Side-chain replacements in a minibinder against NapF

The target was the ferredoxin-type protein NapF: MVLSTRTRRGFLTGSSSDDPAAIFPPERMLPPGATETSVRSCSGCGACVEACPTKIISIRSGAPTVDFRLGECTFCGQCAERCPEDVFPAGTADSFAHHAVIDDGCLANNYVDCQACRDSCPVGAIRFWPRLGGPFVPELDAHACTGCGACISVCPADAIAMKPRHREATHV

The starting design was a 68-residue helical minibinder: DLEEYIEVFKDDPEGREFVEMLREYYRKGDKELKRKILQLIVKILERYRKNPRARRLFKRAVRFLMRN

Modelled complex:
């Protein structure tokens, strides 16, 4: 396995073999409402880039890409409204097909008191729990997480990454 | 290079303290100073929530400190 102890030092966040940060999606981070199929309609015009109020969208390889290190998605729908193509066929969405994961580079996990990710989370998906001999440590509820990236943009240690959500069939 | 840090944090006494402690850490690498710098970053982080340059510099500083 490539993600064993050797990659822990050279990895983005110092992750171990089962570390959430070791599980990166191979595909781009797309704006809410866009899919790998629908982005093929992108003309590269940049209307979504200009419309995004948090300036987290850029055009890469002919498609819109979100970078949560720059800021969060507010689910405002401006990118979908301004797009002149069929990149957003059903409009916007109110959640992403991914959720955040907190890895072992977290300052709290390294005995520095920090709760920035909890304070930034608009849906309360992150709780902090006591432990012996150190500051409280975070736990993220993947089911509550919208994937908005607010916690990523504020994390001073870059210890939070996105993991693709497994699709579950749901009945109406 | 601390020049951008000085520019961004010059108007906040605790921001200036952060920059001076970071400068001192570049010189001597003291573990206790590292912890104090990280705690100070966390303390003032929210003041700079809407400042992308400051957030980027905080992340750069944390990355540097955690490697050493």
């Amino acid at each position: 396995m490539v993600l064993s102890t050797r990659t822990r030092r050279g990895f983005l966040t110092g992750s171990s073999s089962d570390d959430p940060a070791a599980i990166f999606p191979p595909e781009r981070m797309l704006p809410p409402g866009a899919t790998e199929t629908s982005v093929r309609s992108c003309s590269g015009c940049g209307a979504c880039v200009e419309a995004c109020p948090t300036k987290i969208i850029s055009i890469r390889s002919g498609a819109p890409t979100v970078d949560f290190r720059l800021g969060e998605c507010t689910f405002c729908g401006q990118c979908a409204e301004r797009c002149p193509e069929d990149v957003f066929p059903a409009g916007t969405a109110d959640s992403f097909a991914h959720h955040a994961v907190i890895d072992d580079g977290c300052l709290a996990n390294n005995y520095v008191d920090c709760q920035a990710c909890r304070d930034s989370c608009p849906v309360g998906a992150i709780r902090f729990w006591p432990r012996l001999g150190g500051p409280f440590v975070p736990e993220l509820d993947a089911h509550a997480c919208t994937g908005c990236g607010a916690c990523i943009s504020v994390c001073p240690a870059d210890a939070i990454a996105m993991k693709p959500r497994h699709r579950e069939a749901t009945h109406v | 290079d601390l020049e951008e840090y000085i520019e961004v944090f010059k108007d906040d006494p605790e921001g200036r303290e952060f920059v001076e402690m970071l400068r001192e850490y570049y010189r001597k690498g003291d573990k206790e100073l590292k912890r104090k710098i990280l705690q100070l970053i966390v303390k003032i982080l929210e003041r700079y929530r809407k400042n992308p340059r400051a957030r980027r510099l905080f992340k750069r500083a944390v990355r540097f400190l955690m490697r050493n």

The site on NapF consisted largely of loops. The binder's third helix lay against the target stretch from Tyr111 to Cys114 and reached Pro156, while its fourth helix covered target Pro156, Ala157 and Asp158 and extended to Leu107 and Asn110. All structures and binding changes here were computed, not measured. Each mutant was made from the current lead, the best design up to that point.

The first mutant changed lysine 59 to methionine and valine 62 to glutamate, and its predicted affinity was far lower than the starting design's. On the fourth helix, Lys59 had formed a salt bridge with target Asp158 and a hydrogen bond to the Ile152 backbone, while Val62 had rested on target Pro156 and Ala157. The mutant could not be placed reliably. Losing a charge pair and putting a carboxylate on a nonpolar patch could both have hurt, but their effects could not be separated.

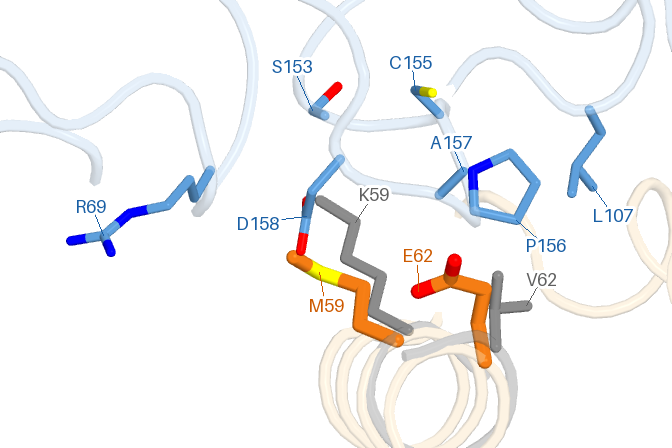
Lysine 59 to methionine and valine 62 to glutamate, overlaid on the earlier pose near target Pro156, Ala157 and Asp158, with old side chains gray, new ones orange and target residues blue. These views use one predicted model apiece and draw its polar contacts as dashes; only those that persist from model to model count as bonds in the text.

Taken on its own, leucine 38 to isoleucine appeared to disfavor binding strongly in the prediction. Leu38, on the third helix, had packed against target Val112, and no dependable binding mode emerged without it. Since the two side chains are isomers, shape probably mattered here, with branching nearer the backbone spoiling the fit or the helix.

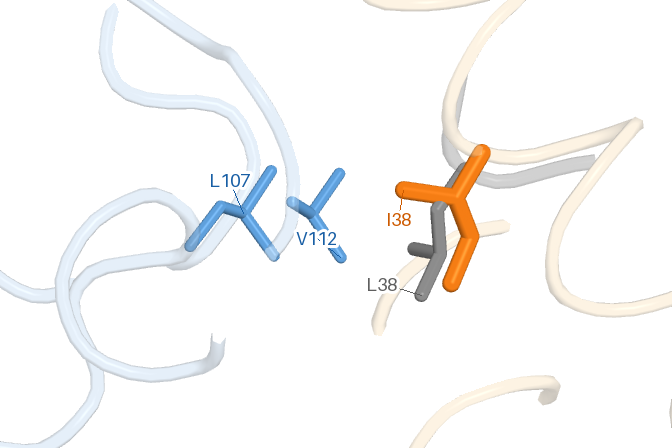
Leucine 38 to isoleucine, with target Leu107 and Val112.

Relative to the starting design, arginine 35 to methionine was predicted to favor complex formation. Arg35, also on the third helix, had hydrogen-bonded to the backbone of target Tyr111. Methionine instead lay against Tyr111 and Val112, and binder Gln39 gained packing against target Asp113. A flexible nonpolar side chain seemed to suit that hydrophobic surface, and this mutant became the current lead.

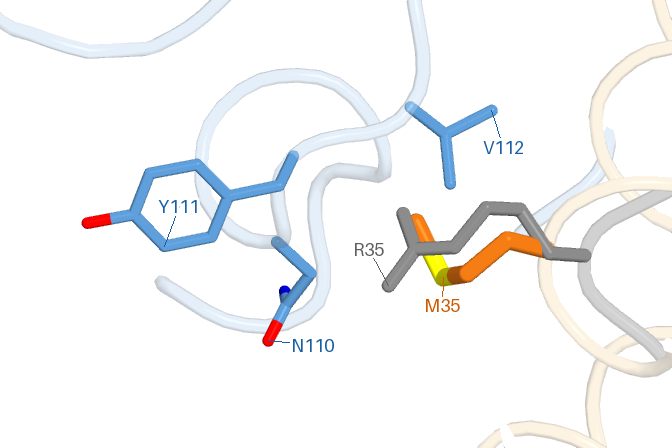
Arginine 35 to methionine, with target Asn110, Tyr111 and Val112.

The binder bearing methionine 35 to tryptophan and lysine 59 to histidine was modelled as engaging NapF less tightly than the current lead. Trp35 kept none of methionine's packing, and binder Gln39 lost its hold on target Asp113. His59 still touched target Pro156 and hydrogen-bonded to the Cys155 backbone, but lacked the salt bridge to Asp158. Either replacement could have been responsible, and neither was kept.

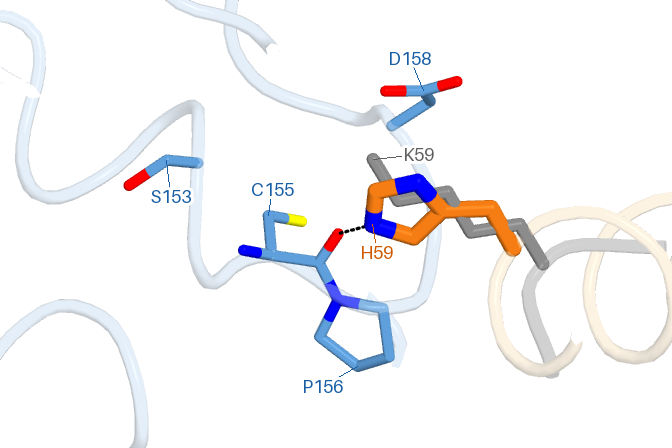
Lysine 59 to histidine, with target Cys155, Pro156 and Asp158.

Lysine 59 to arginine was predicted to make binding stronger. The local contacts did not explain this well: arginine still packed against target Pro156 and Asp158, but lost the salt bridge and approached the like charge of target Arg69. Some third-helix packing, against target Tyr111 and Asp113, also disappeared. The gain may have come from its neighbors, since binder Arg55 now hydrogen-bonded to the target Leu70 backbone and binder Arg63 paired with Asp158. Arg59 joined Met35 in the current lead.

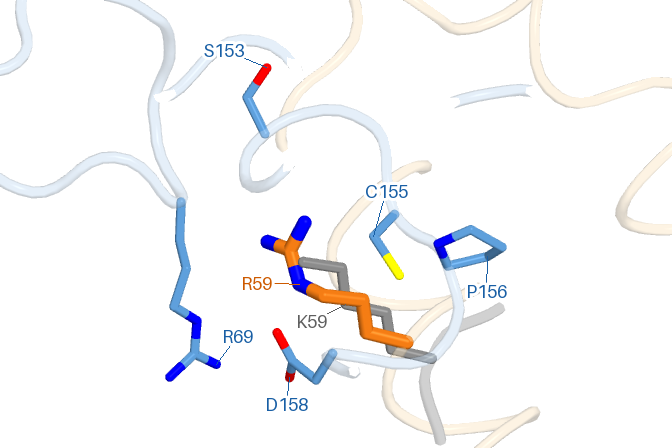
Lysine 59 to arginine, with target Arg69, Pro156 and Asp158.

For glutamine 39 to asparagine, computed affinity was similar to the current lead's. Gln39 had hydrogen-bonded to the backbone of target Asp113, whereas the shorter amide only grazed Val112 and Asp113. That bond apparently contributed little, and glutamine stayed.

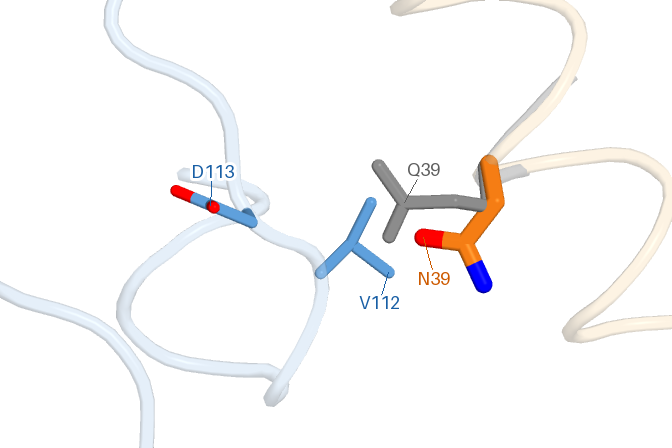
Glutamine 39 to asparagine, with target Val112 and Asp113.

By itself, valine 62 to tryptophan appeared to weigh heavily against predicted binding. Valine had sat on target Pro156 and Ala157, and the mutant gave no trustworthy complex. The indole was probably too large for the space between the helix and that loop.

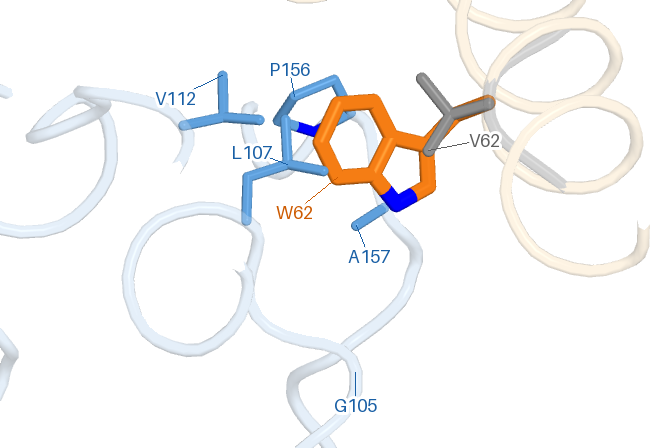
Valine 62 to tryptophan, overlaid on the earlier pose near target Leu107, Pro156 and Ala157.

Compared with the current lead, valine 62 to tyrosine was predicted to disfavor complex formation severely. Again, no credible arrangement replaced valine's fit against the target loop. Together with the tryptophan and glutamate mutants, this suggested a need for a compact nonpolar side chain, and Val62 remained.

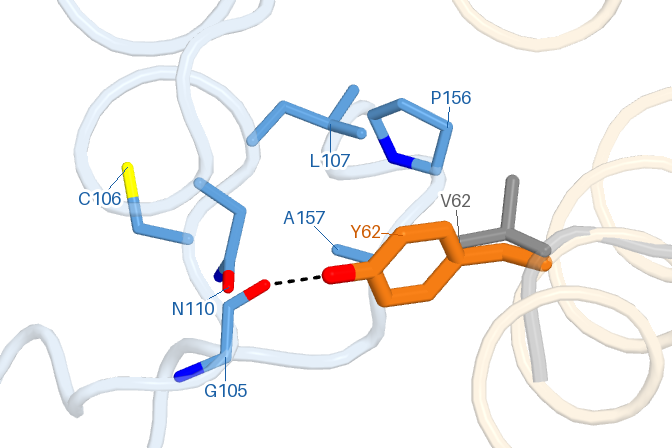
Valine 62 to tyrosine, with target Leu107, Asn110, Pro156 and Ala157.

With proline 52 to arginine and arginine 56 to glutamate, the binder was expected to engage NapF more tightly than the current lead. Neither original residue, early in the fourth helix, had made lasting contact. Arg52 now hydrogen-bonded to the backbone of target Thr54, Lys55 and Leu70 and packed against Leu70, while Glu56 stayed unengaged. Exposed loop carbonyls are good partners for arginine, but the replacements were not tested apart, and an effect of Glu56 on the helix could not be excluded. Both were carried forward.

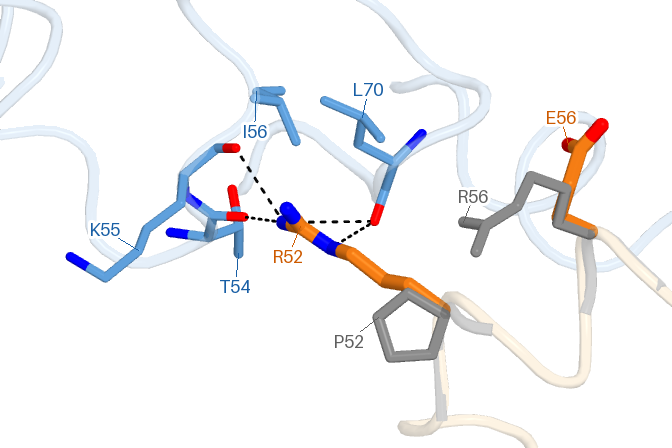
Proline 52 to arginine and arginine 56 to glutamate, with target Thr54, Lys55, Ile56 and Leu70.

Tyrosine 26 to glutamine made essentially no difference to predicted binding. The position lay on the binder's second helix, where neither side chain engaged NapF, and the current lead stood.

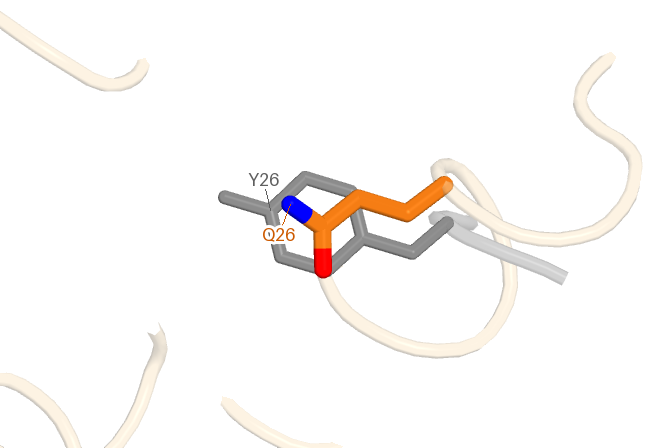
Tyrosine 26 to glutamine, with no target residue near enough to draw.

The mutant returning arginine 59 to lysine had lower predicted affinity than the current lead. By this stage Arg59 formed a salt bridge with target Asp158 and hydrogen bonds to the backbone of target Arg69 and Ser153. Lysine preserved the salt bridge and the packing against Pro156 and Asp158, but lost the backbone bonds and the packing against Arg69. Arginine's broader array of hydrogen-bond donors thus seemed to offer more than charge alone, and it was retained.

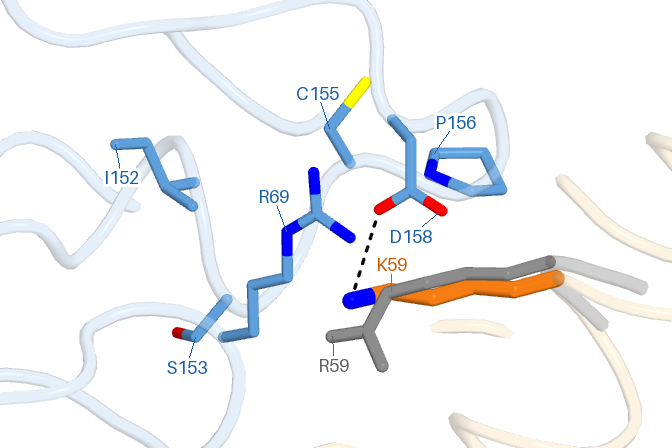
Arginine 59 to lysine, with target Arg69, Ser153, Pro156 and Asp158.

Taken together, lysine 36 to arginine and asparagine 51 to serine appeared neutral for computed binding. Position 36 lay on the third helix and position 51 in the loop after it. Neither held on to the target before or after, and the pair was not adopted.

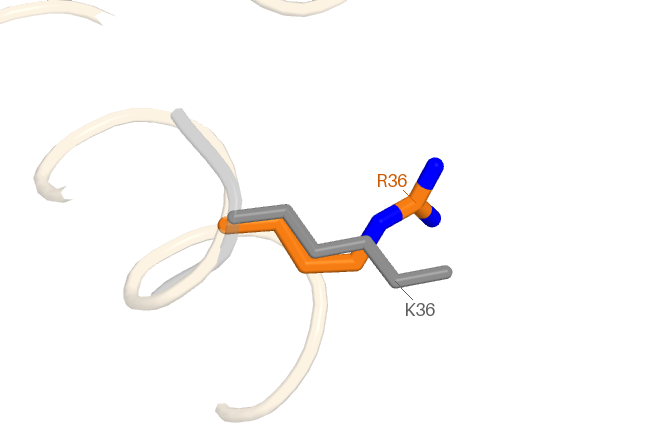
Lysine 36 to arginine, with no target residue within drawing range.

Glycine 29 to proline seemed to leave modelled complex formation unaffected. This binder loop position had no persistent contact with NapF in either form. The loop apparently tolerated a much stiffer residue, but glycine stayed.

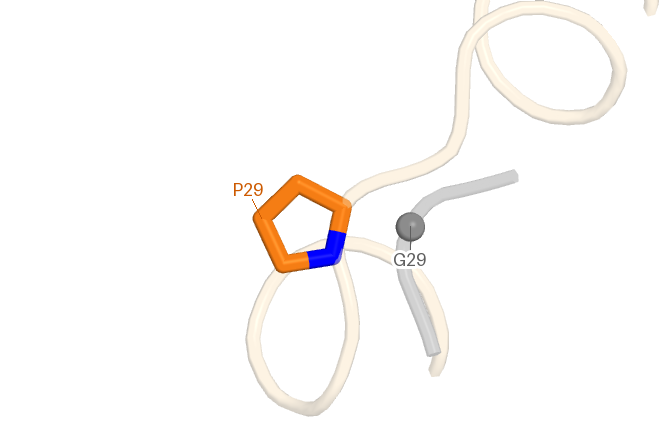
Glycine 29 to proline, with no target residue close enough to show.

The binder bearing arginine 49 to asparagine was predicted to engage NapF about as tightly as the current lead. From its loop, Arg49 had formed a salt bridge with target Glu72, whereas asparagine merely brushed target Val154. Charge pairs exposed to water often yield little net benefit, which may have been the case here. The replacement was not kept.

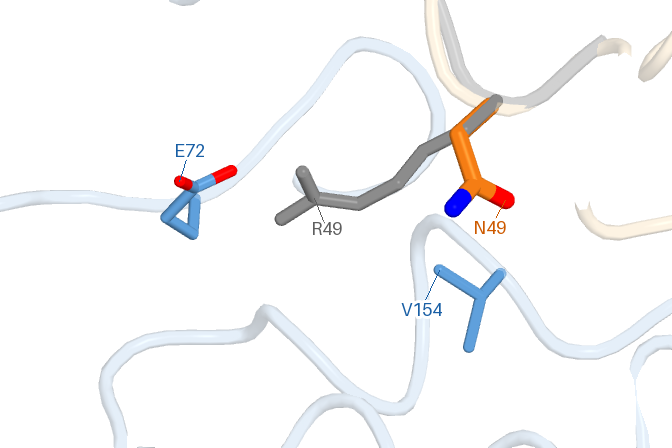
Arginine 49 to asparagine, with target Glu72 and Val154.

In the prediction, arginine 55 to tyrosine left binding much the same. Binder Arg55 had hydrogen-bonded to the backbone of target Arg69, Leu70 and Ser153. Tyrosine instead packed against target Val154 and bonded to its backbone, while binder Arg59 gained a bond to the target Cys155 backbone. One set of contacts plausibly compensated for the other, and the current lead was unchanged.

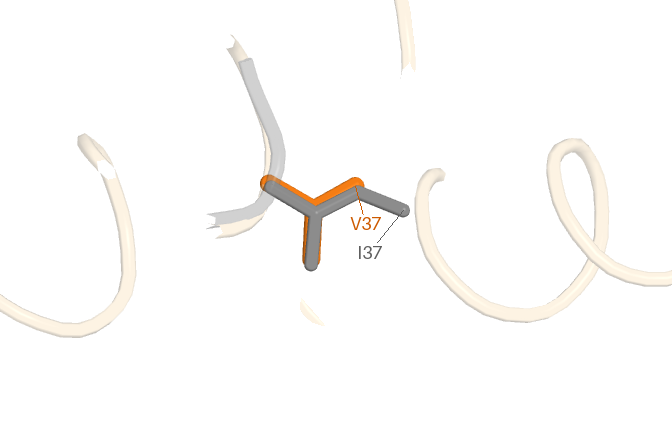

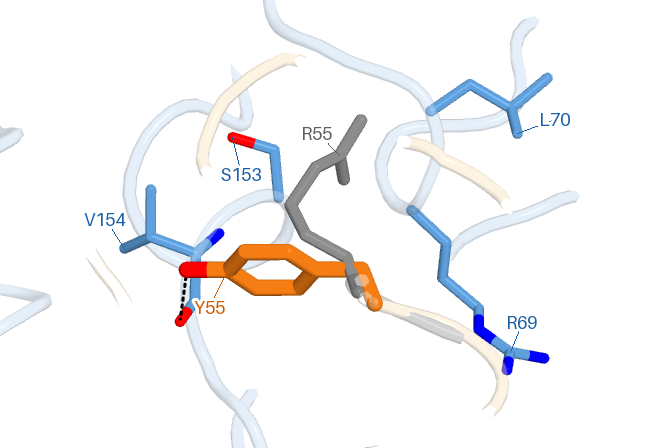

Arginine 55 to tyrosine, with target Arg69, Leu70, Ser153 and Val154.

For arginine 63 to lysine, predicted affinity was similar to the current lead's. Lysine gave up the salt bridge to target Asp158 and found no other stable partner. Binder Arg59 already paired with that aspartate in the current lead, perhaps making the bridge redundant. This replacement was not adopted, and neither was isoleucine 37 to valine, tried just before the position 55 mutant. That one too had left predicted binding about the same, at a third-helix position where neither side chain engaged NapF.

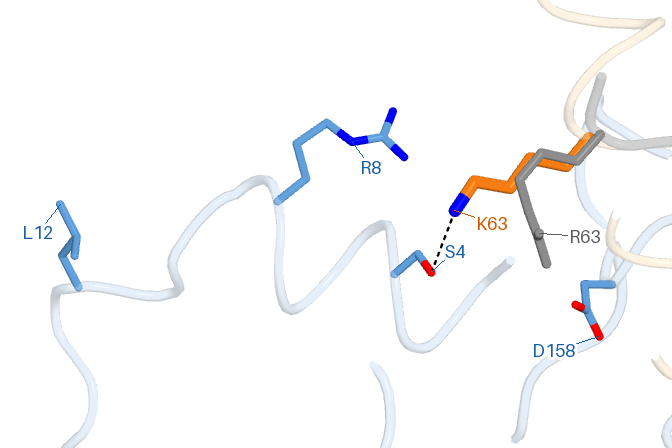
Arginine 63 to lysine, with target Ser4, Arg8, Leu12 and Asp158.

The best design carried Met35, Arg52, Glu56 and Arg59, had a confidently modelled interface, and was predicted to bind far better than the start. Its sequence was: DLEEYIEVFKDDPEGREFVEMLREYYRKGDKELKMKILQLIVKILERYRKNRRARELFRRAVRFLMRN

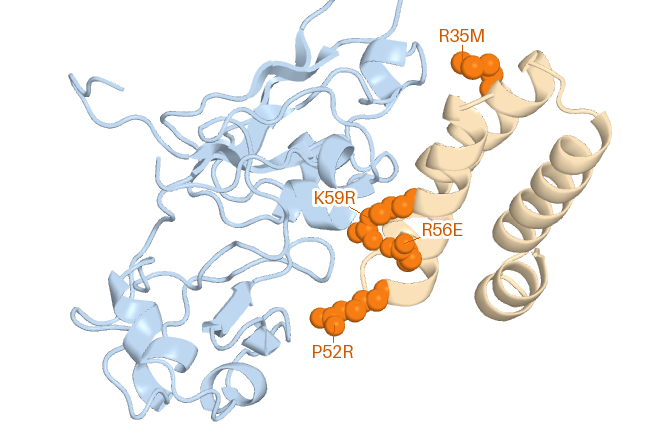
The whole final complex, with NapF pale blue, the binder pale orange and the side chains that differ from the start as orange spheres.

The predictions favored a closely fitted nonpolar patch beside arginines that reached the backbone of NapF. Binder Met35 and Leu38 covered target Val112, binder Val42 met target Cys114, and binder Leu45 and Val62 met target Pro156, although positions 42 and 45 were never varied. On the polar side, they favored arginine over lysine at binder position 59, and Arg52 introduced together with Glu56. Binder position 55 accepted arginine or tyrosine, and the contacts of Gln39, Arg49 and Arg63 were individually dispensable. The clearest things to avoid were isoleucine at position 38 and a bulky aromatic at 62. Glutamate at 62, tryptophan at 35, and methionine or histidine at 59 were also suspect, though each was seen only in a double mutant.